# A minibinder for a Bacteroidota nucleotidyltransferase

A leucine on one helix of this Bacteroidota nucleotidyltransferase lies among several hydrophobic side chains of the starting binder, an 86-residue miniprotein. All structures here are models, and every effect on binding is a computed judgment of the predicted interface, not a measurement.

Target: MPALLTKEIIFKKLESNKSRLVDFGVQEIGLFGSYVNNQATEKSDIDLLVDFQKDKKTLRNYLRIVYFLEDLFDKKVELITKQSLSKHIGPHILKSVEYVSIAD

Starting binder: SYQREFLRLLRQFASAVKSGDEERRNAVLERMLDLPVESEAIPKLIRALSAYDPRKPEDREFLEKAAENLSEDSTDEEIERKVLRR

In silico complex, binder last:
């Protein structure tokens, strides 16, 4: 049976794994793009915005998190860091993103 | 900026692939993985390089395009357009 991957399911899975996300150094994670707007199709990638602790911002850690999330959702994940947002696209993403509640 | 260092290491990765030096290829990748995340495009490149399979012609083609078309001063937009789109 195909799972209906919705905004609500994505949030639940992220919340259920927040201790692992904290271990990766994630300070914030949020959903944007087609899933947050309820416009996703079966071919849509999951678009996530992440903010890392300063000392965890390596490409190695980025890959570990991407692979963890792709395994969690069984879908391709587009993971963008807040630190890498462009001045042209960043404001649009920040306006639409909905964050998961994790450790403050 | 560490983007310049990443793109310089990319050329070393490509050279190691061309010479068949698997140990050097892996060593260069390890150096790339320790670099900080500074751009939108570089993480996509590292994802492709970390999954590199020398038996897949599409991976070889990707690497050749990246090594030929990118310089240490390439922008995120150039990386995306010249390498990641196709």
């Amino acid at each position: 049976m195909p799972a209906l991957l919705t905004k609500e399911i994505i949030f639940k899975k992220l919340e259920s794994n927040k201790s692992r996300l904290v271990d990766f150094g994630v300070q914030e994670i949020g959903l944007f793009g087609s899933y947050v707007n309820n416009q996703a199709t079966e071919k849509s990638d999951i678009d996530l915005l992440v903010d890392f602790q300063k000392d965890k911002k390596t490409l190695r850690n980025y890959l570990r998190i991407v692979y963890f999330l792709e395994d969690l959702f069984d879908k391709k994940v587009e993971l963008i860091t807040k630190q890498s947002l462009s001045k042209h696209i960043g404001p649009h993403i920040l306006k639409s993103v909905e964050y998961v509640s994790i450790a403050d | 900026s560490y983007q310049r260092e990443f793109l310089r290491l990319l050329r070393q990765f490509a050279s190691a692939v061309k010479s068949g030096d698997e140990e050097r290829r892996n060593a260069v990748l390890e150096r790339m993985l320790d670099l900080p995340v500074e751009s939108e495009a570089i993480p996509k490149l590292i994802r492709a390089l970390s999954a590199y399979d020398p038996r897949k012609p599409e991976d070889r083609e990707f690497l050749e395009k990246a090594a030929e078309n990118l310089s240490e001063d390439s922008t995120d937009e150039e990386i995306e357009r010249k390498v990641l789109r196709r």

That leucine is target Leu59. Binder helix 2 meets the adjacent Arg60, the following loop runs along target Lys57 to Leu59, and helix 3 reaches from target Ile80 to Tyr67 and Glu70. Each variant is made from, and compared with, the template: the best design so far.

## Helix 2 and the face around Leu59

With E30W and S39H, predicted binding is much weaker. Binder Glu30, in helix 2, forms a salt bridge with target Arg60 that tryptophan cannot reproduce, while loop residue Ser39 only grazes target Ser84. The variant cannot be placed reliably, so the contribution of each mutation is unclear.

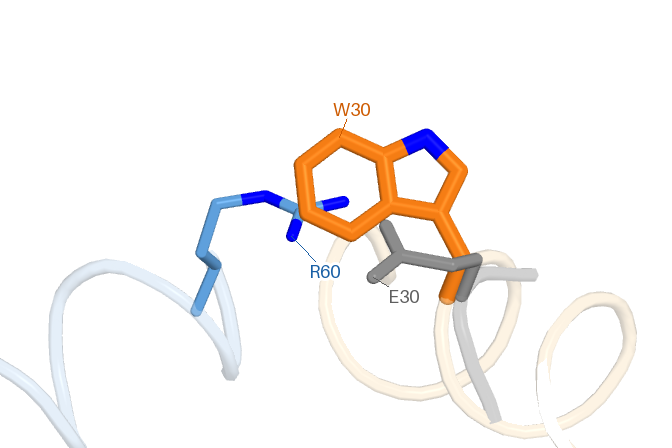
E30W near Arg60, overlaid on the earlier design's pose, with the old side chain gray, the new one orange and the target blue. Dashes in these pictures mark polar contacts in a single prediction; only those that persist from model to model count as bonds in the text.

F6V with P43A gives a better predicted binder, which becomes the template. In helix 1, Val6 gives up the phenylalanine's contact with target Leu59. In helix 3, Ala43 keeps the proline's contact with target Tyr62 but leaves Leu59. Binder Val37 and Arg47 gain packing as Ile42 and Ile46 lose it, suggesting that the smaller residues let the binder settle differently.

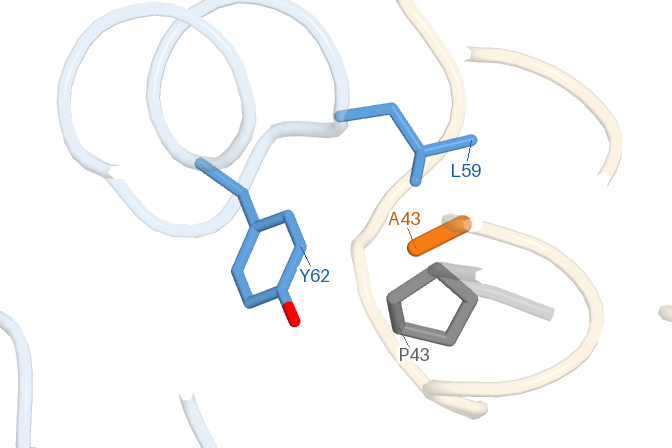
P43A with target Leu59 and Tyr62.

L33A with E40K is strongly disfavored by the calculation, and no dependable binding mode emerges. In the template, helix 2 residue Leu33 lies against target Arg60 and hydrogen bonds to its backbone, while Glu40 in helix 3 touches target Ile80 and bonds to Thr81 and Ser84. Either the shortened side chain or the reversed charge could be responsible.

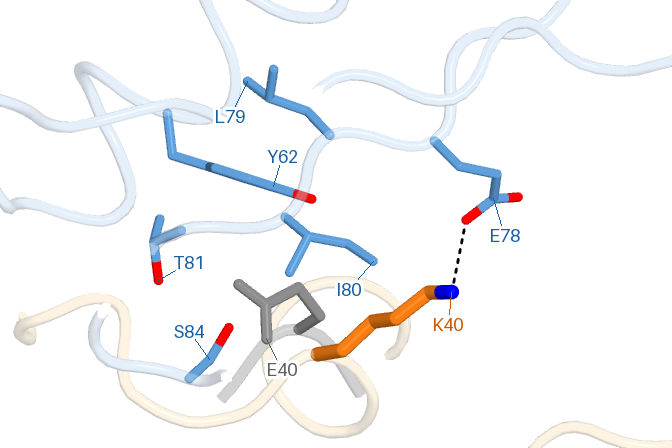
E40K with target Tyr62, Glu78 to Thr81, and Ser84.

The modelled interface also deteriorates sharply with L33W and E38S, again leaving the binder's position uncertain. Loop residue Glu38 has only a glancing contact with target Ser84 to lose. The likelier cause is position 33, where tryptophan may fit poorly beside target Arg60.

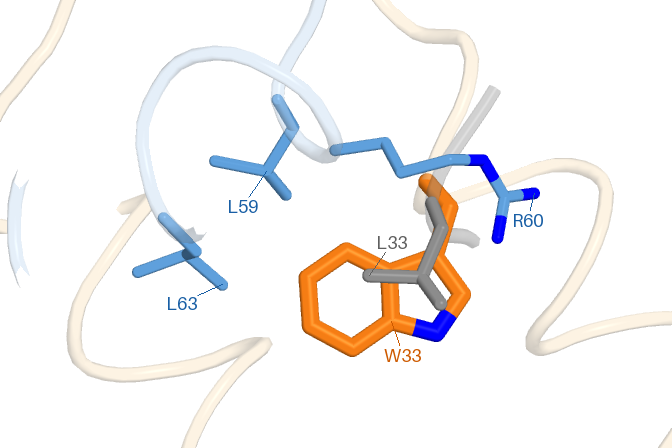
L33W with target Leu59, Arg60 and Leu63.

## The loop, helix 3 and the target strand

Predicted binding is stronger with E40Q and I46A, and both are carried forward. Binder Gln40 stays against target Ile80 but trades the glutamate's hydrogen bonds for one to the backbone of Leu79, plausibly because an amide can donate a hydrogen bond. In helix 3, Ala46 rests on target Leu59, which isoleucine only brushed. Binder Leu33 and Ile42 also close onto Leu59, although Arg47 leaves target Tyr67.

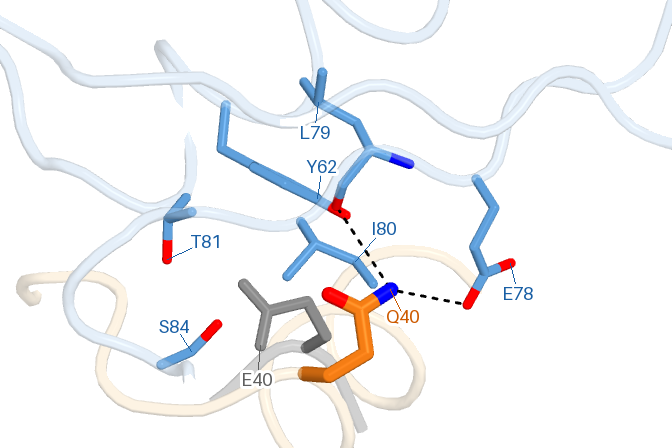
E40Q with target Tyr62, Glu78 to Thr81, and Ser84.

L35Q and I42E leave predicted binding essentially unchanged, and the template stays. Loop position 35 bonds to target Leu59 through its backbone, which glutamine does just as leucine did. Glu42, in helix 3, largely loses the isoleucine's contact with Leu59, so that packing appears dispensable.

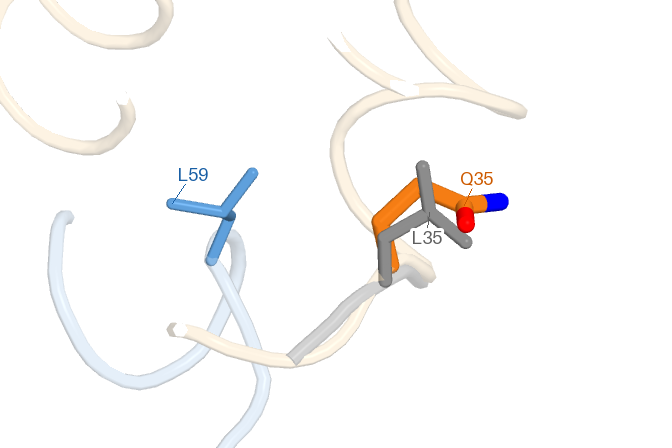
L35Q with target Leu59.

Q40M with A43W yields a poorer predicted binder. Met40 still touches target Ile80, but its side chain cannot supply the hydrogen bond to Leu79. Trp43 spreads from target Tyr62 onto Leu63 and Val66, while binder Ile42 leaves Leu59. The broader hydrophobic contact may come at the cost of a close fit.

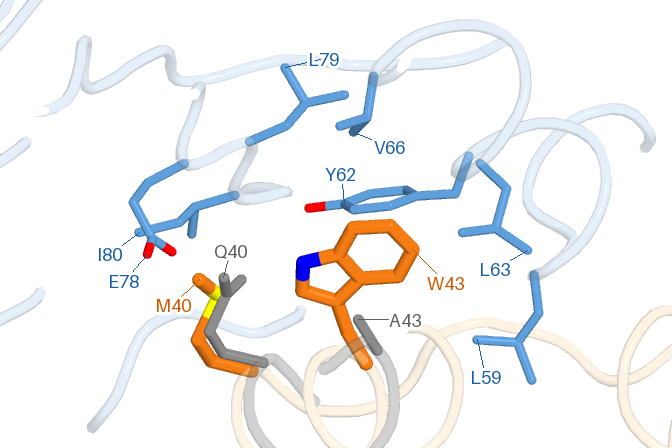
Q40M and A43W with target Leu59, Tyr62, Leu63, Val66 and Glu78 to Ile80.

The calculation disfavors Q40R with A46M. Arg40 keeps target Ile80 and forms a salt bridge with Glu78, but loses the bond to the Leu79 backbone. Met46 touches target Leu59, as alanine did. The new charge pair seems insufficient to offset the lost hydrogen bond, the added bulk, or both.

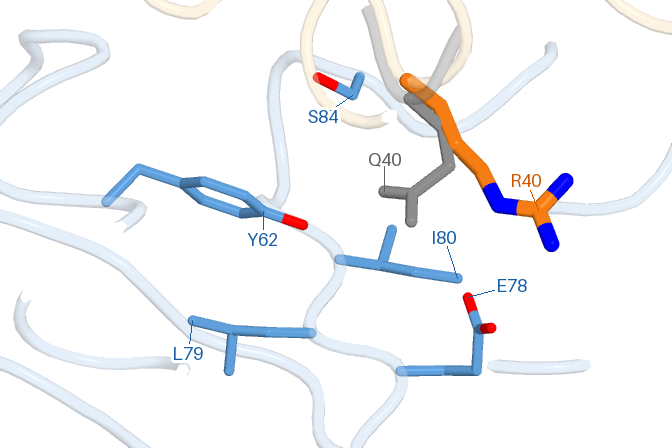
Q40R with target Tyr62, Glu78 to Ile80, and Ser84.

## Contacts along the target helix and its flanks

E30D and D34S, both in helix 2, make no appreciable difference to the modelled interface and are not kept. Asp30 preserves the glutamate's salt bridge and backbone hydrogen bond with target Arg60. Ser34 loses the aspartate's salt bridge and merely skims target Thr58 and Arg60, so the arginine apparently does not need both acidic partners.

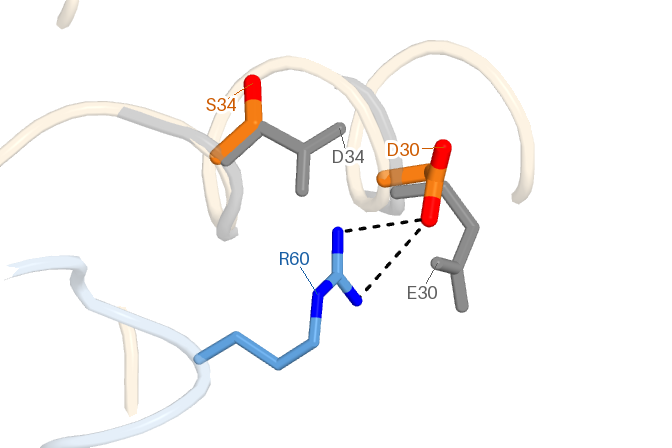
E30D and D34S with target Arg60.

Predicted binding is far weaker for V37I with Q40F. In the loop, Ile37 retains the valine's backbone bond to target Lys57 and touches more of the target, including Phe52. Phe40 lies against target Glu78 and Ile80 without bonding to Leu79. Binder Leu33 also loses its backbone bond to Leu59, hinting that the larger side chains displace the binder.

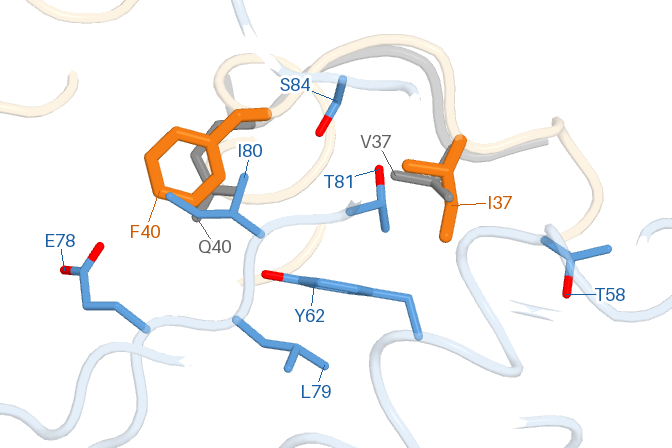
V37I and Q40F with target Thr58, Tyr62, Glu78 to Thr81, and Ser84.

The calculation rates E30Q with R47K about level with the template, which is retained. Gln30 replaces the salt bridge to target Arg60 with a neutral hydrogen bond. In helix 3, Lys47 keeps the arginine's contact with target Leu63 and salt bridge with Glu70, adding Val66 and Tyr67. Either long, basic side chain seems able to cross this hydrophobic surface to the acid.

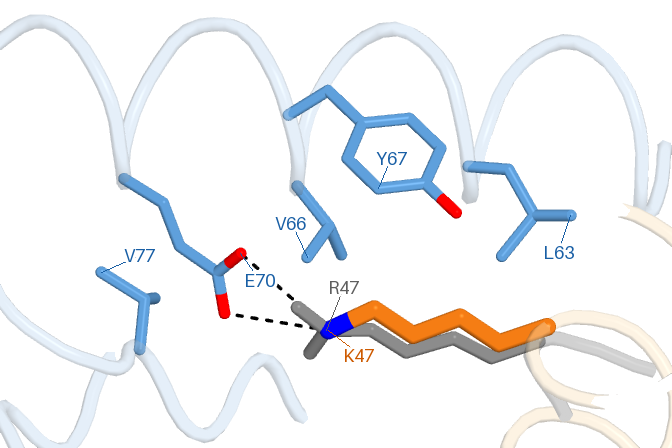
R47K with target Leu63, Val66, Tyr67, Glu70 and Val77.

S39V with A51G produces a much poorer predicted binder. Before and after, position 39 only grazes target Ser84, and position 51 in helix 3 only grazes target Tyr67. Binder Ile42 leaves Leu59, but the contacts do not explain so large a drop. A strained loop or a helix loosened by glycine is possible.

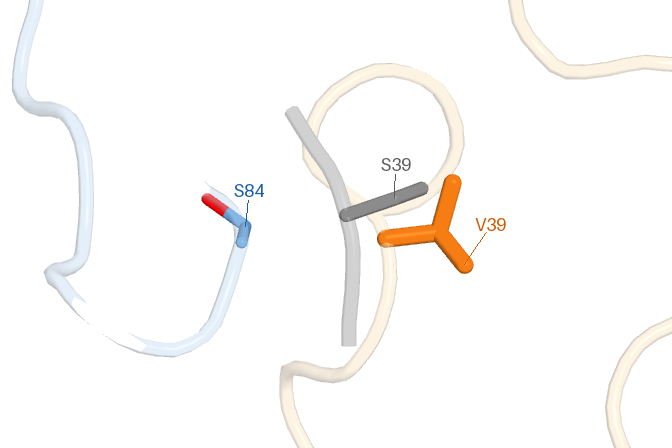
S39V with target Ser84.

With L33Q and I42R, the modelled interface deteriorates greatly. Gln33 gains a hydrogen bond to target Arg60 and touches Leu63, but loses the leucine's packing and backbone bond with Leu59. Arg42 has no stable target contact, and binder Glu30 loses its backbone bond to Arg60. Since glutamate is tolerated at 42, suspicion falls on the loss of Leu33, though arginine may contribute.

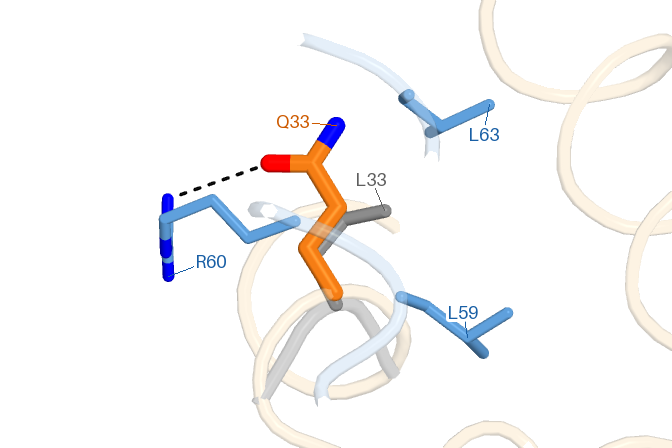
L33Q with target Leu59, Arg60 and Leu63.

Predicted binding is weaker with M32S and A46G. Position 32, in helix 2, is at the fringe of target Leu59 as either residue. Gly46 lacks the methyl group that rested on Leu59 and may also destabilize helix 3. Binder Ile42 leaves Leu59, and Glu30 loses its backbone bond to target Arg60.

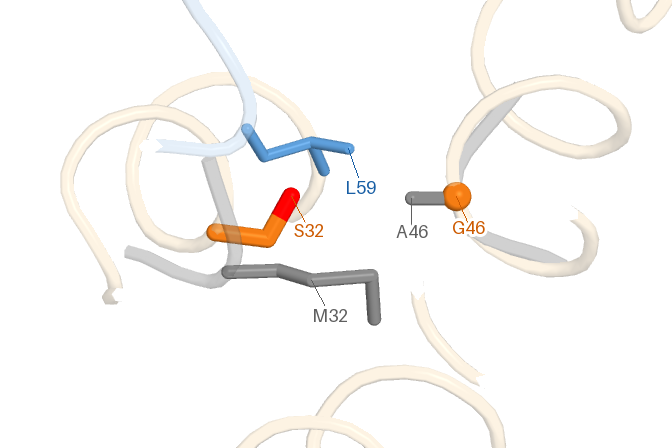
A46G and M32S with target Leu59.

A46I with D59H is neutral in the calculation, so the template stands. The restored Ile46 contacts target Leu59 as alanine did, while binder Leu33 and Ile42 move off it. The binder's own residue 59, in helix 4, has no consistent target contact in either form. This suggests that the earlier gain from E40Q with I46A owes more to the glutamine.

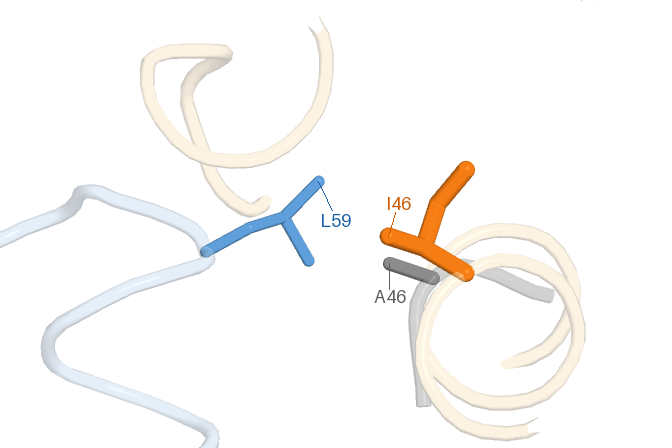
A46I with target Leu59.

E38D with A43V is disfavored by the calculation. Glu38 lightly touches target Gln83 and Ser84, and the shorter aspartate reaches only Ser84. Val43 meets target Tyr62 just as alanine did. The contacts offer little explanation, although branched valine suits a helix less well and may crowd the tyrosine.

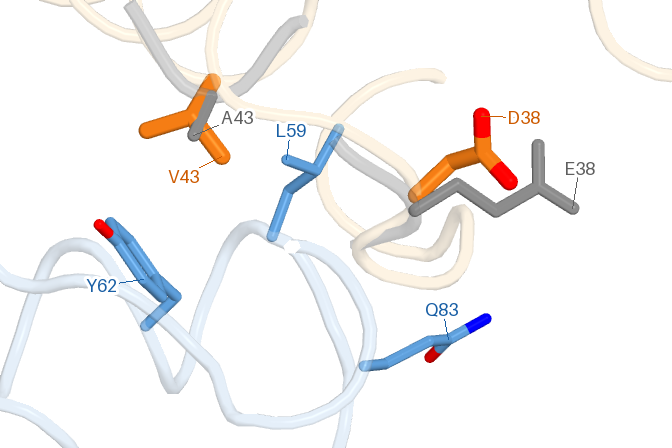
A43V and E38D with target Leu59, Tyr62 and Gln83.

L29F with E38D is favored by the calculation and becomes the template. In helix 2, Phe29 just reaches target Leu63, whereas leucine had no lasting target contact. Asp38 skims target Gln83. Binder Arg47 gains contact with target Val66 and a hydrogen bond to the Val77 backbone. As E38D appears in both variants, their difference points to Phe29 helping, Val43 hurting, or both.

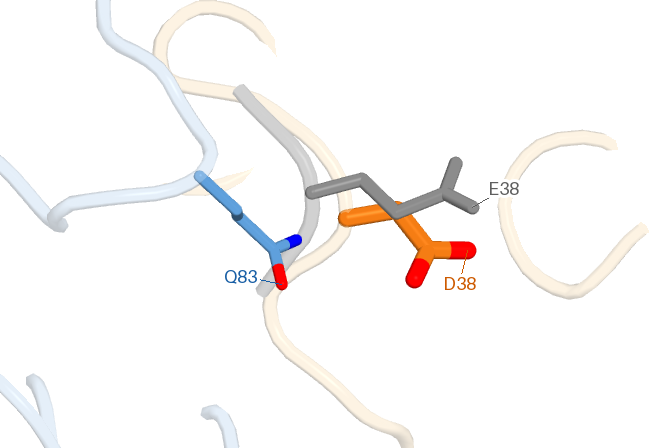
E38D with target Gln83.

## The interface as a whole

This last template, carrying F6V, L29F, E38D, E40Q, P43A and I46A, is the best design. Its interface is confidently modelled, and its predicted binding is far stronger than that of the starting binder.

Final binder: SYQREVLRLLRQFASAVKSGDEERRNAVFERMLDLPVDSQAIAKLARALSAYDPRKPEDREFLEKAAENLSEDSTDEEIERKVLRR

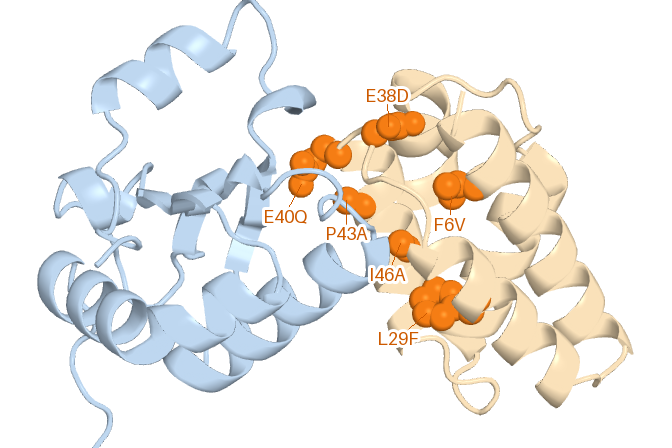
The final complex, with the target pale blue, the binder pale orange and the side chains that differ from the start as orange spheres.

The predictions favor a binder that surrounds target Leu59 with modestly sized hydrophobic side chains and hydrogen bonds to the backbone from Lys57 to Arg60. Binder Leu33 and Val37 do both, and every variant replacing either fares much worse. Position 40 prefers glutamine, which in the final model touches target Ile80 and bonds to Tyr62, Ser84 and the Leu79 backbone. Alanine suits position 43, against target Tyr62, and either alanine or isoleucine suits 46.

Around this core, the calculations favor arginine or lysine at 47 for target Glu70, and an acid or amide at 30 for target Arg60. Binder Ser50 hydrogen bonds to target Tyr67 but is untested, while 34, 35 and 42 tolerate some polar replacements.

Because mutations come in pairs, what to avoid is inferred. The predictions argue against basic or hydrophobic residues at 40, anything larger than alanine at 43, glycine in helix 3, and replacing Ser39 with a bulkier residue.